Student: The target is a DUF1902 domain-containing protein from Hyphomicrobiales: MIRHAVIRCAWDNDAGVWFVQETDIPGLMTEAPTLDALRRKLPIMIRDLDAFASGTEVELDLIAHAHERIRFEAA

The starting antibody Fv is: VH: QVQLVQSGAEVKKPGSSVKVSCKASGGTLSNFKFHWVRQAPGQGLEWMGGINPRFDLAMYNQRFKGRVTITADESTSTAYMELSSLRSEDTAVYYCARAGPDPLTVRVMLYWGQGTLVTVSS VL: DIVMTQTPLSLSVTPGQPASISCRSSQSLLDSYDLYTLHWYLQKPGQSPQLLIYFASNRASGVPDRFSGSGSGTDFTLKISRVEAEDVGVYYCMQKRQLQSTFGQGTKLEIK

Backbone model:
Amino acid sequence: MIRHAVIRCAWDNDAGVWFVQETDIPGLMTEAPTLDALRRKLPIMIRDLDAFASGTEVELDLIAHAHERIRFEAA
Amino acid sequence: QVQLVQSGAEVKKPGSSVKVSCKASGGTLSNFKFHWVRQAPGQGLEWMGGINPRFDLAMYNQRFKGRVTITADESTSTAYMELSSLRSEDTAVYYCARAGPDPLTVRVMLYWGQGTLVTVSS
Amino acid sequence: DIVMTQTPLSLSVTPGQPASISCRSSQSLLDSYDLYTLHWYLQKPGQSPQLLIYFASNRASGVPDRFSGSGSGTDFTLKISRVEAEDVGVYYCMQKRQLQSTFGQGTKLEIK
């Protein structure tokens, strides 16, 4: 059976990083300056939580969003 | 506060099986890891295994080599440990424990049940 | 498996005096979160174990500040600055660096 877990990422403007905001995997907390760097950290960090038995296949849904507000002024 | 209440003491014959329950109150089971730890008379603590009910995936101490089955029932907030092919050296107090709710305590055994004595004798 | 070795296995302490318990692992307990996955438990007579210290140095809720944990790598220490009668019991260190979690042998603390 393939196990399935969700990792939701958000951007922190003050720290300049993407961070794990919400996840099915208890204790997974990390951050990185890019989504690619964050993605590369995840396998070893998840293993260190002992979240899954050896030999288990896990499908990760990595979900990221960014929000930006733009104001346009009349001349 | 979370409380873990375990099933009562049992006396078993060698070669039989025992199933110990651990009911959690004061919280949900769905995404907190449960652990089972045993203690033979006069001896130290031995981790047996655990389960995260969200993934329904049990993890085992290899010293038990398939004699242990750990399960959980989310609807009743209850975890179970079944030990088969019982031997006299399996006489022990069996504890359940649950992870905490905070970012670090989710990785540790924070709440403990009262223990269940299982005596294996002919 | 990671082997956990506690010293001493038994302590007899005069009330009000300090106590120190050592825990040594056969491998480093540092994980990818830069945390030492070493926890301390106390089992008082006739009771279930209770968490004292997690990740080497964090006191669990309700644990008096006379208890402290320290250490790094493979060497860890639990200290009690002033032993009280309620501190009697068996102290266990435990590693969670690997799936196969292991406890030390235990250190029995008594009042003399």

Tutor: Every structure and binding outcome here comes from computation, not experiment.

Student: Numbering each chain sequentially, how is binding affected by VH L57W?

Tutor: It isn't, really, in the prediction. In CDR-H2, leucine rests against target R3, F52 and T56. Tryptophan keeps R3 and T56 but loses F52, so its bulk reaches nothing new. The starting design remains the running best.

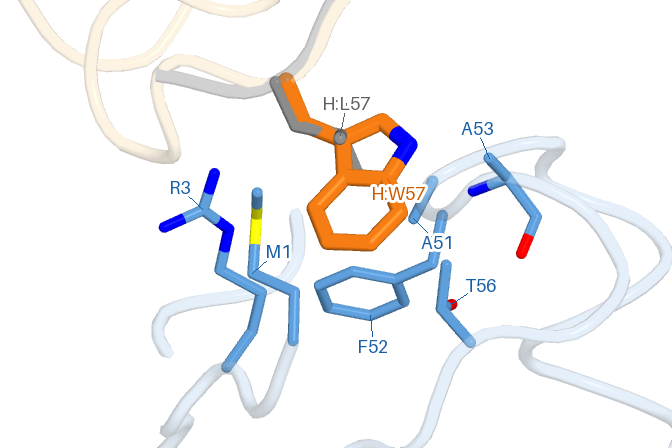
VH L57W near target R3, F52 and T56, with the old side chain gray, the new one orange and target residues blue. In every panel, a dashed line is a polar contact in that particular model; the description keeps to bonds found in a majority of the models.

Student: Does VL Y33T make this a weaker binder?

Tutor: Yes, it is predicted to be far weaker. This CDR-L1 tyrosine lies against M45, D48 and L49 on a target helix and hydrogen-bonds to the M45 backbone. The threonine variant cannot be placed reliably; its short side chain probably cannot span that surface.

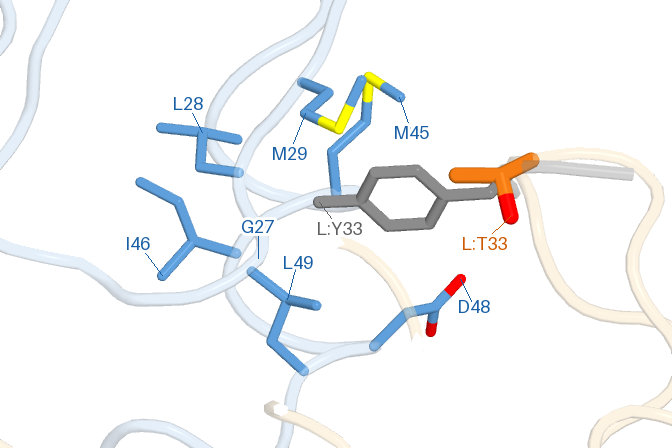
VL Y33T near target M45, D48 and L49.

Student: Tell me plainly whether VH P103A with VH R107K helps or harms.

Tutor: It harms predicted binding badly. In CDR-H3, proline touches target M29, while arginine meets target L49 and hydrogen-bonds to the D48 backbone. No dependable complex emerges with both replaced. Proline's rigidity or arginine's reach may matter, but this step cannot separate them.

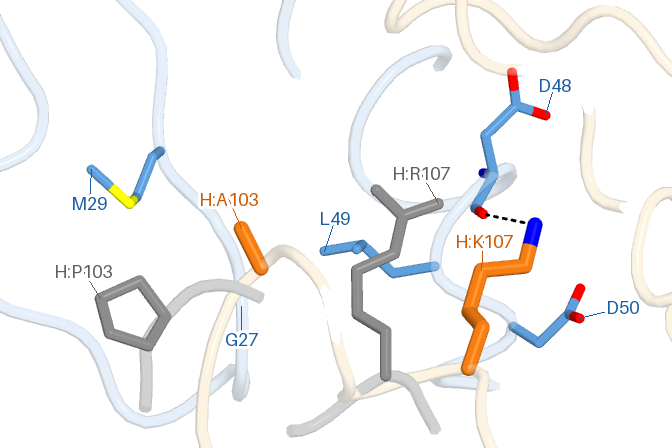
VH P103A and R107K near target M29, D48 and L49.

Student: Consider VL R97G. Does it raise, lower or preserve binding?

Tutor: It lowers predicted binding sharply. This CDR-L3 arginine forms a salt bridge with target D48. Glycine has no side chain to pair with the acid, which may explain why the binder's placement becomes uncertain.

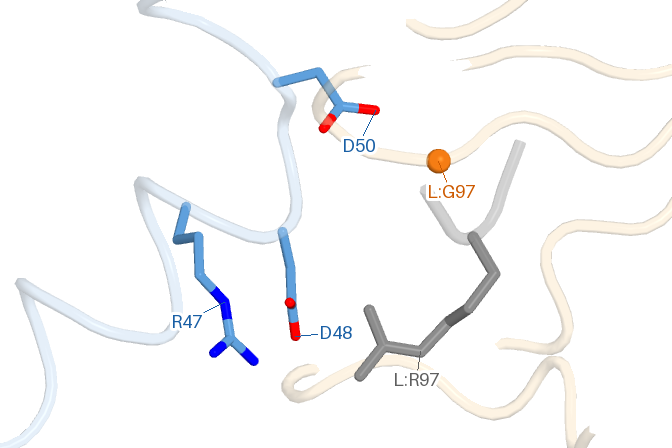
VL R97G near target D48.

Student: How is binding affected by VH F55W?

Tutor: Positively, as modelled. This CDR-H2 phenylalanine contacts target A5, D24 and F52, and its backbone hydrogen-bonds to target R3. Tryptophan keeps all that and adds packing against target R3 and H4, while VH M59 gains contact with target F52. The larger ring seems to cover the target strand better. This becomes the running best.

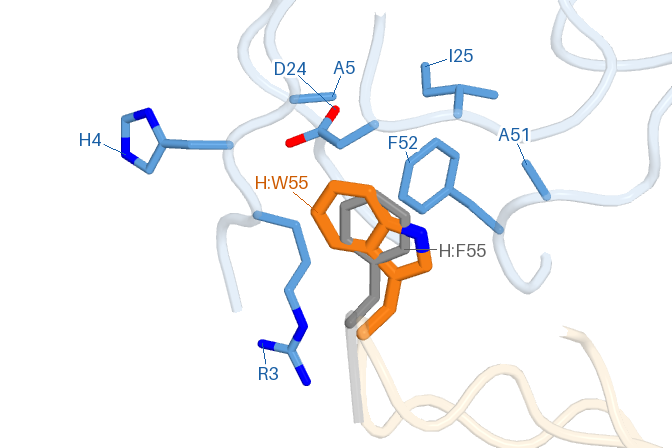
VH F55W near target R3, H4, A5, D24 and F52.

Student: Does VL S32R weaken binding?

Tutor: Yes, greatly, by the prediction. This CDR-L1 serine hydrogen-bonds to target D48 through both backbone and side chain. Although arginine could complement that acid, the variant has no trustworthy pose, suggesting that serine's fit matters more than added charge.

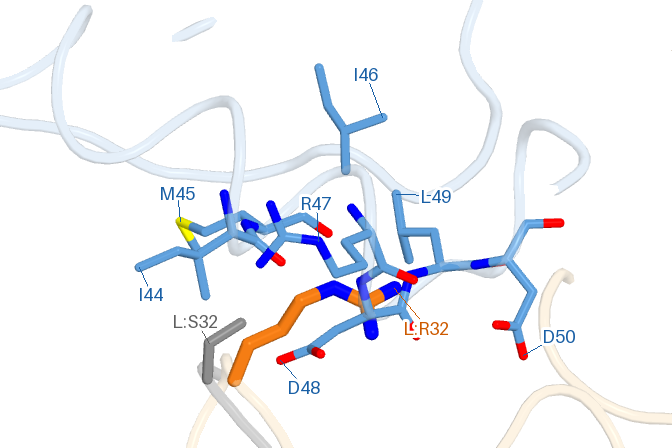
VL S32R near target I44 and D48.

Student: Does pairing VH K33Y with VH W55M help or harm?

Tutor: It does severe harm to modelled binding. The CDR-H1 lysine donates a hydrogen bond to the backbone of target D50, and the tryptophan spreads across target R3, H4 and A5. With both amine and ring gone, the new contacts are uncertain, and neither substitution can be blamed alone.

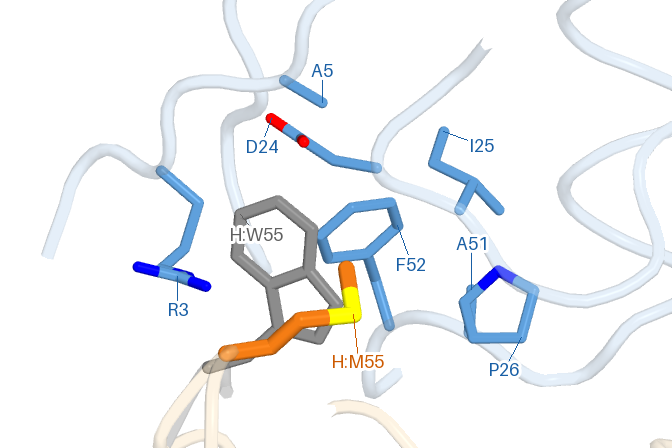
VH W55M near target R3, A5 and F52.

Student: Consider VH W55Q with VL Y33V. Is binding raised, lowered or preserved?

Tutor: Lowered a great deal, the prediction says. The pair removes one aromatic ring from the target strand around H4 and another from the target helix around M45, leaving no convincing pose. Lost packing at either site could be responsible.

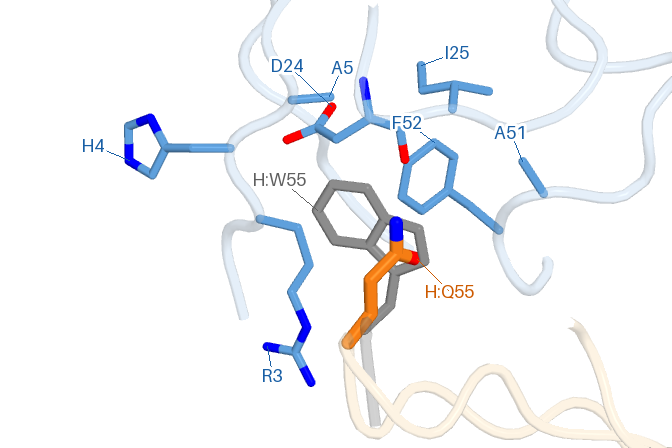
VH W55Q near target R3, H4 and A5.

Student: How is binding affected by VH D56H with VH L57N?

Tutor: Hardly at all, as computed. In CDR-H2, aspartate only grazes target R3, whereas histidine hydrogen-bonds to it through its own backbone. Asparagine keeps leucine's contact with target R3, gives up F52, and hydrogen-bonds to T56 and the A53 backbone. The new bonds may only repay the cost of shedding water. Neither substitution is kept.

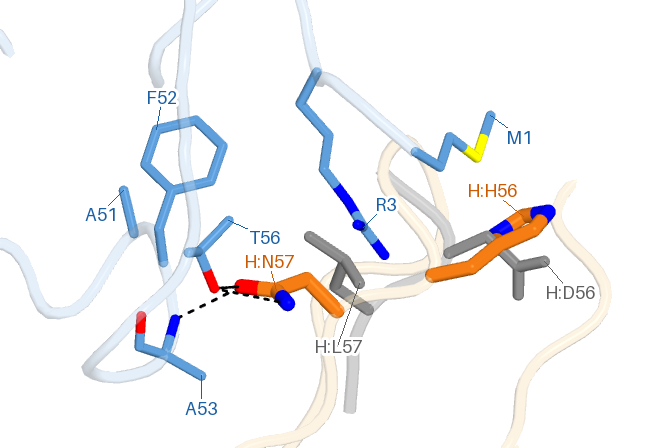
VH D56H and L57N near target R3, A53 and T56.

Student: Does VL S32G make the binder weaker?

Tutor: Yes, expected binding is much weaker, with no reliable pose. Glycine lacks the hydroxyl that bonds to target D48 and may loosen the loop. Since arginine also fares poorly, this position appears to suit a small hydrogen-bonding side chain.

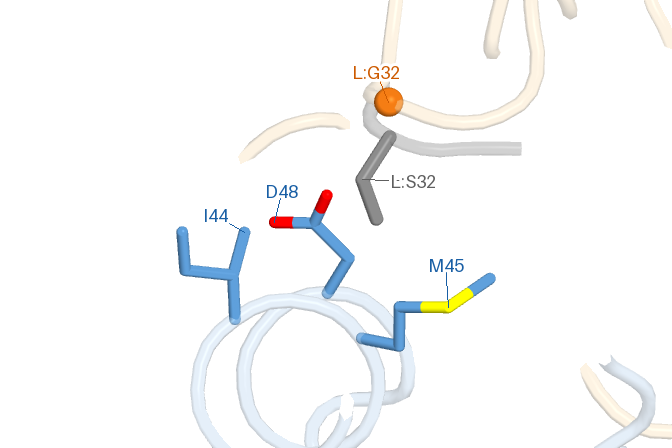
VL S32G near target I44, M45 and D48.

Student: Tell me whether VH W55Y with VL R97Y helps or harms.

Tutor: It harms predicted binding heavily. One tyrosine offers less ring surface than tryptophan beside the target strand, and the other cannot form arginine's salt bridge with target D48. The complex is too uncertain to read. VL R97G suggests that losing the arginine could suffice, but neither substitution is isolated here.

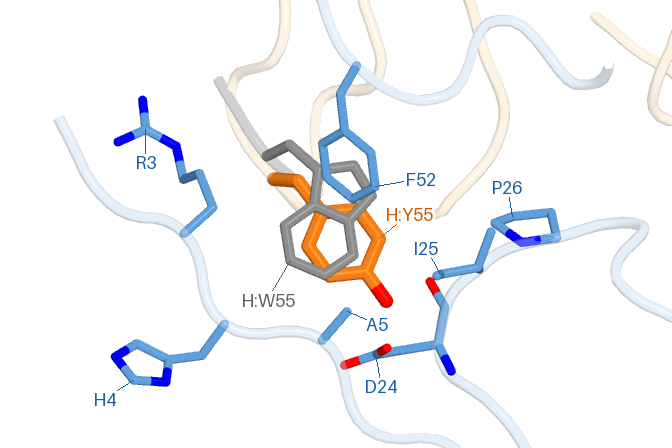
VH W55Y near target R3, H4 and F52.

Student: Consider VH N52L. Does it raise, lower or preserve binding?

Tutor: It lowers computed binding. This CDR-H2 asparagine just brushes target P26. Leucine packs against that proline, and VH K33 gains a salt bridge with target D50. However, VH L57 loses target T56 and VH M59 loses target F52, so the gains may come at the neighbors' expense.

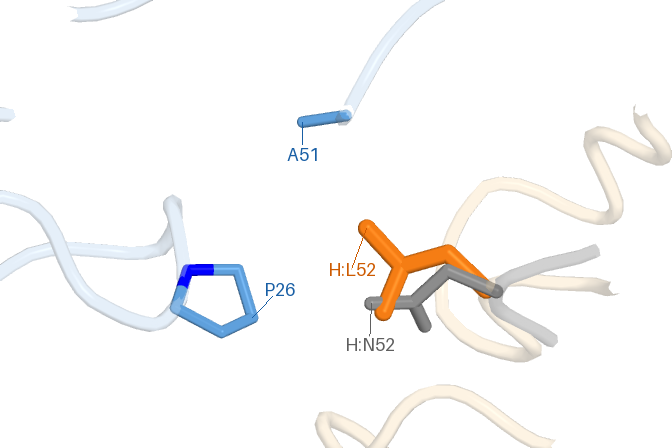
VH N52L near target P26 and A51.

Student: And how does VH N52I affect binding?

Tutor: Negatively, in the model. Isoleucine settles against target A51 rather than P26, and VH N31 loses its hydrogen bond to the backbone of target D24. Both branched hydrophobic replacements seem to disturb nearby contacts, and asparagine stays.

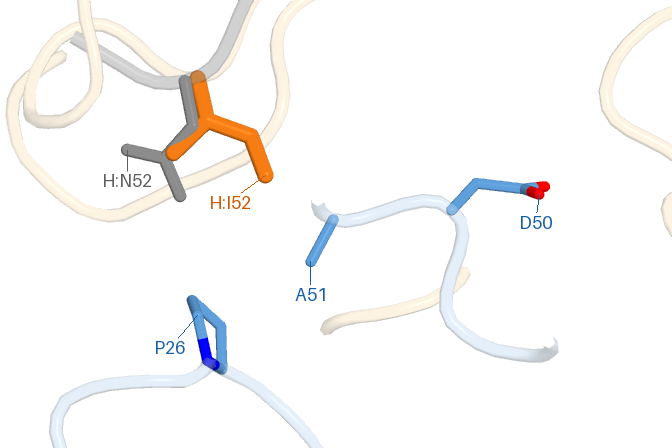
VH N52I near target P26, D50 and A51.

Student: Does VH W55E give a weaker binder?

Tutor: Yes, far weaker in the prediction, with no settled placement. Glutamate cannot reproduce the ring's broad packing against target A5, F52 and their neighbors, and it probably brings a negative charge close to target D24.

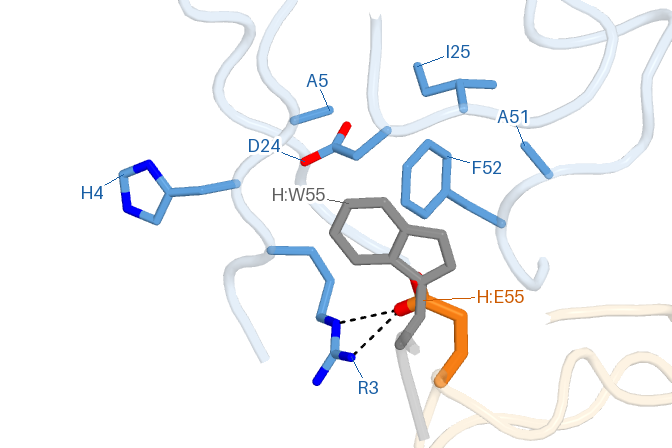
VH W55E near target A5, D24 and F52.

Student: Plainly, does VH L57T help or harm?

Tutor: It helps predicted binding and joins VH W55 in the running best. Of leucine's target partners, R3, F52 and T56, threonine keeps only R3, and VL L99 also loses its packing against target D50. The contacts don't explain this gain.

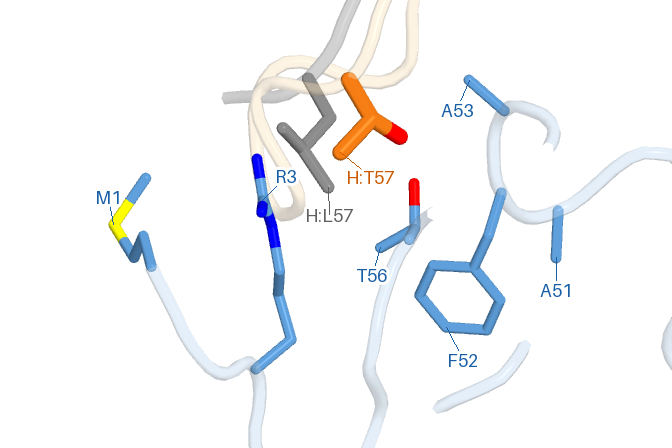
VH L57T near target R3, F52 and T56.

Student: Consider VH R54K with VL L99G. Do they raise, lower or preserve binding?

Tutor: They raise modelled binding, and both are kept. In CDR-H2, arginine's salt bridge with target D24 gives way to simple packing by lysine. In CDR-L3, glycine, like leucine, scarcely meets target D50, but VL K96 now packs against that acid as well as pairing with its charge. Removing leucine may make room, though neither substitution can take the credit alone.

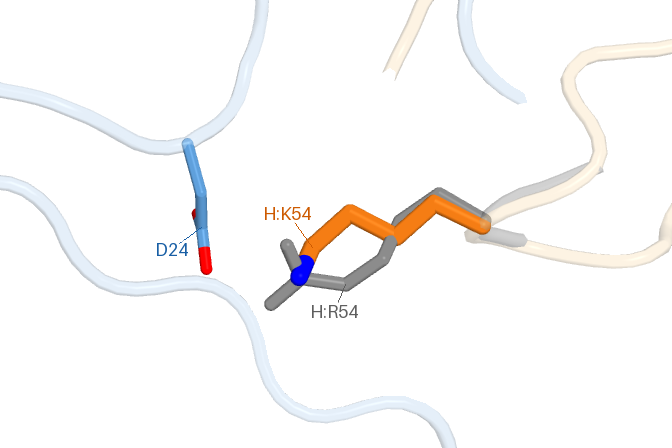
VH R54K near target D24.

Student: Which design ranks best overall?

Tutor: The one with VH R54K, F55W and L57T plus VL L99G. It has a confidently modelled interface and is predicted to bind far better than the start: VH: QVQLVQSGAEVKKPGSSVKVSCKASGGTLSNFKFHWVRQAPGQGLEWMGGINPKWDTAMYNQRFKGRVTITADESTSTAYMELSSLRSEDTAVYYCARAGPDPLTVRVMLYWGQGTLVTVSS VL: DIVMTQTPLSLSVTPGQPASISCRSSQSLLDSYDLYTLHWYLQKPGQSPQLLIYFASNRASGVPDRFSGSGSGTDFTLKISRVEAEDVGVYYCMQKRQGQSTFGQGTKLEIK

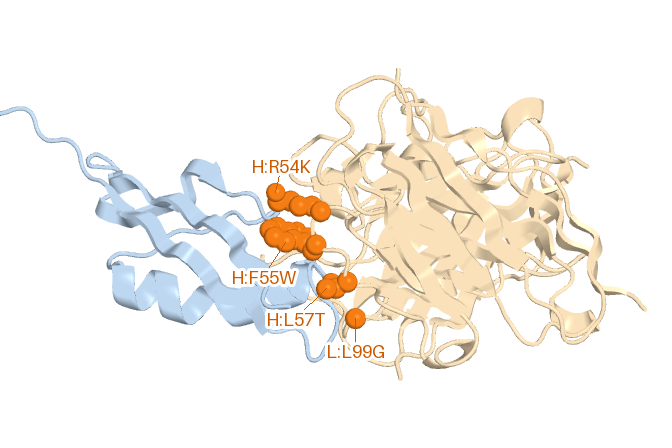
The whole final complex, with the target pale blue, the binder pale orange and side chains that differ from the start as orange spheres.

Student: What does this target want from a binder?

Tutor: The predictions favor a large aromatic at VH 55, with tryptophan the best of those tried, covering target R3, H4, A5, D24 and F52. At the target helix, they favor tyrosine at VL 33 for packing, with serine at VL 32 and arginine at VL 97 both engaging target D48. The best design also holds target D50 with lysines at VH 33 and VL 96, and meets target M29 and L49 with VH P103 and R107, though none of those four is tested alone.

VH 57 tolerates variety and does best with threonine, while VH K54 and VL G99 are favored as a pair. The predictions argue against an acid at VH 55, leucine or isoleucine at VH 52, shrinking VL Y33, and replacing the serine or arginine that bond to the side chain of target D48.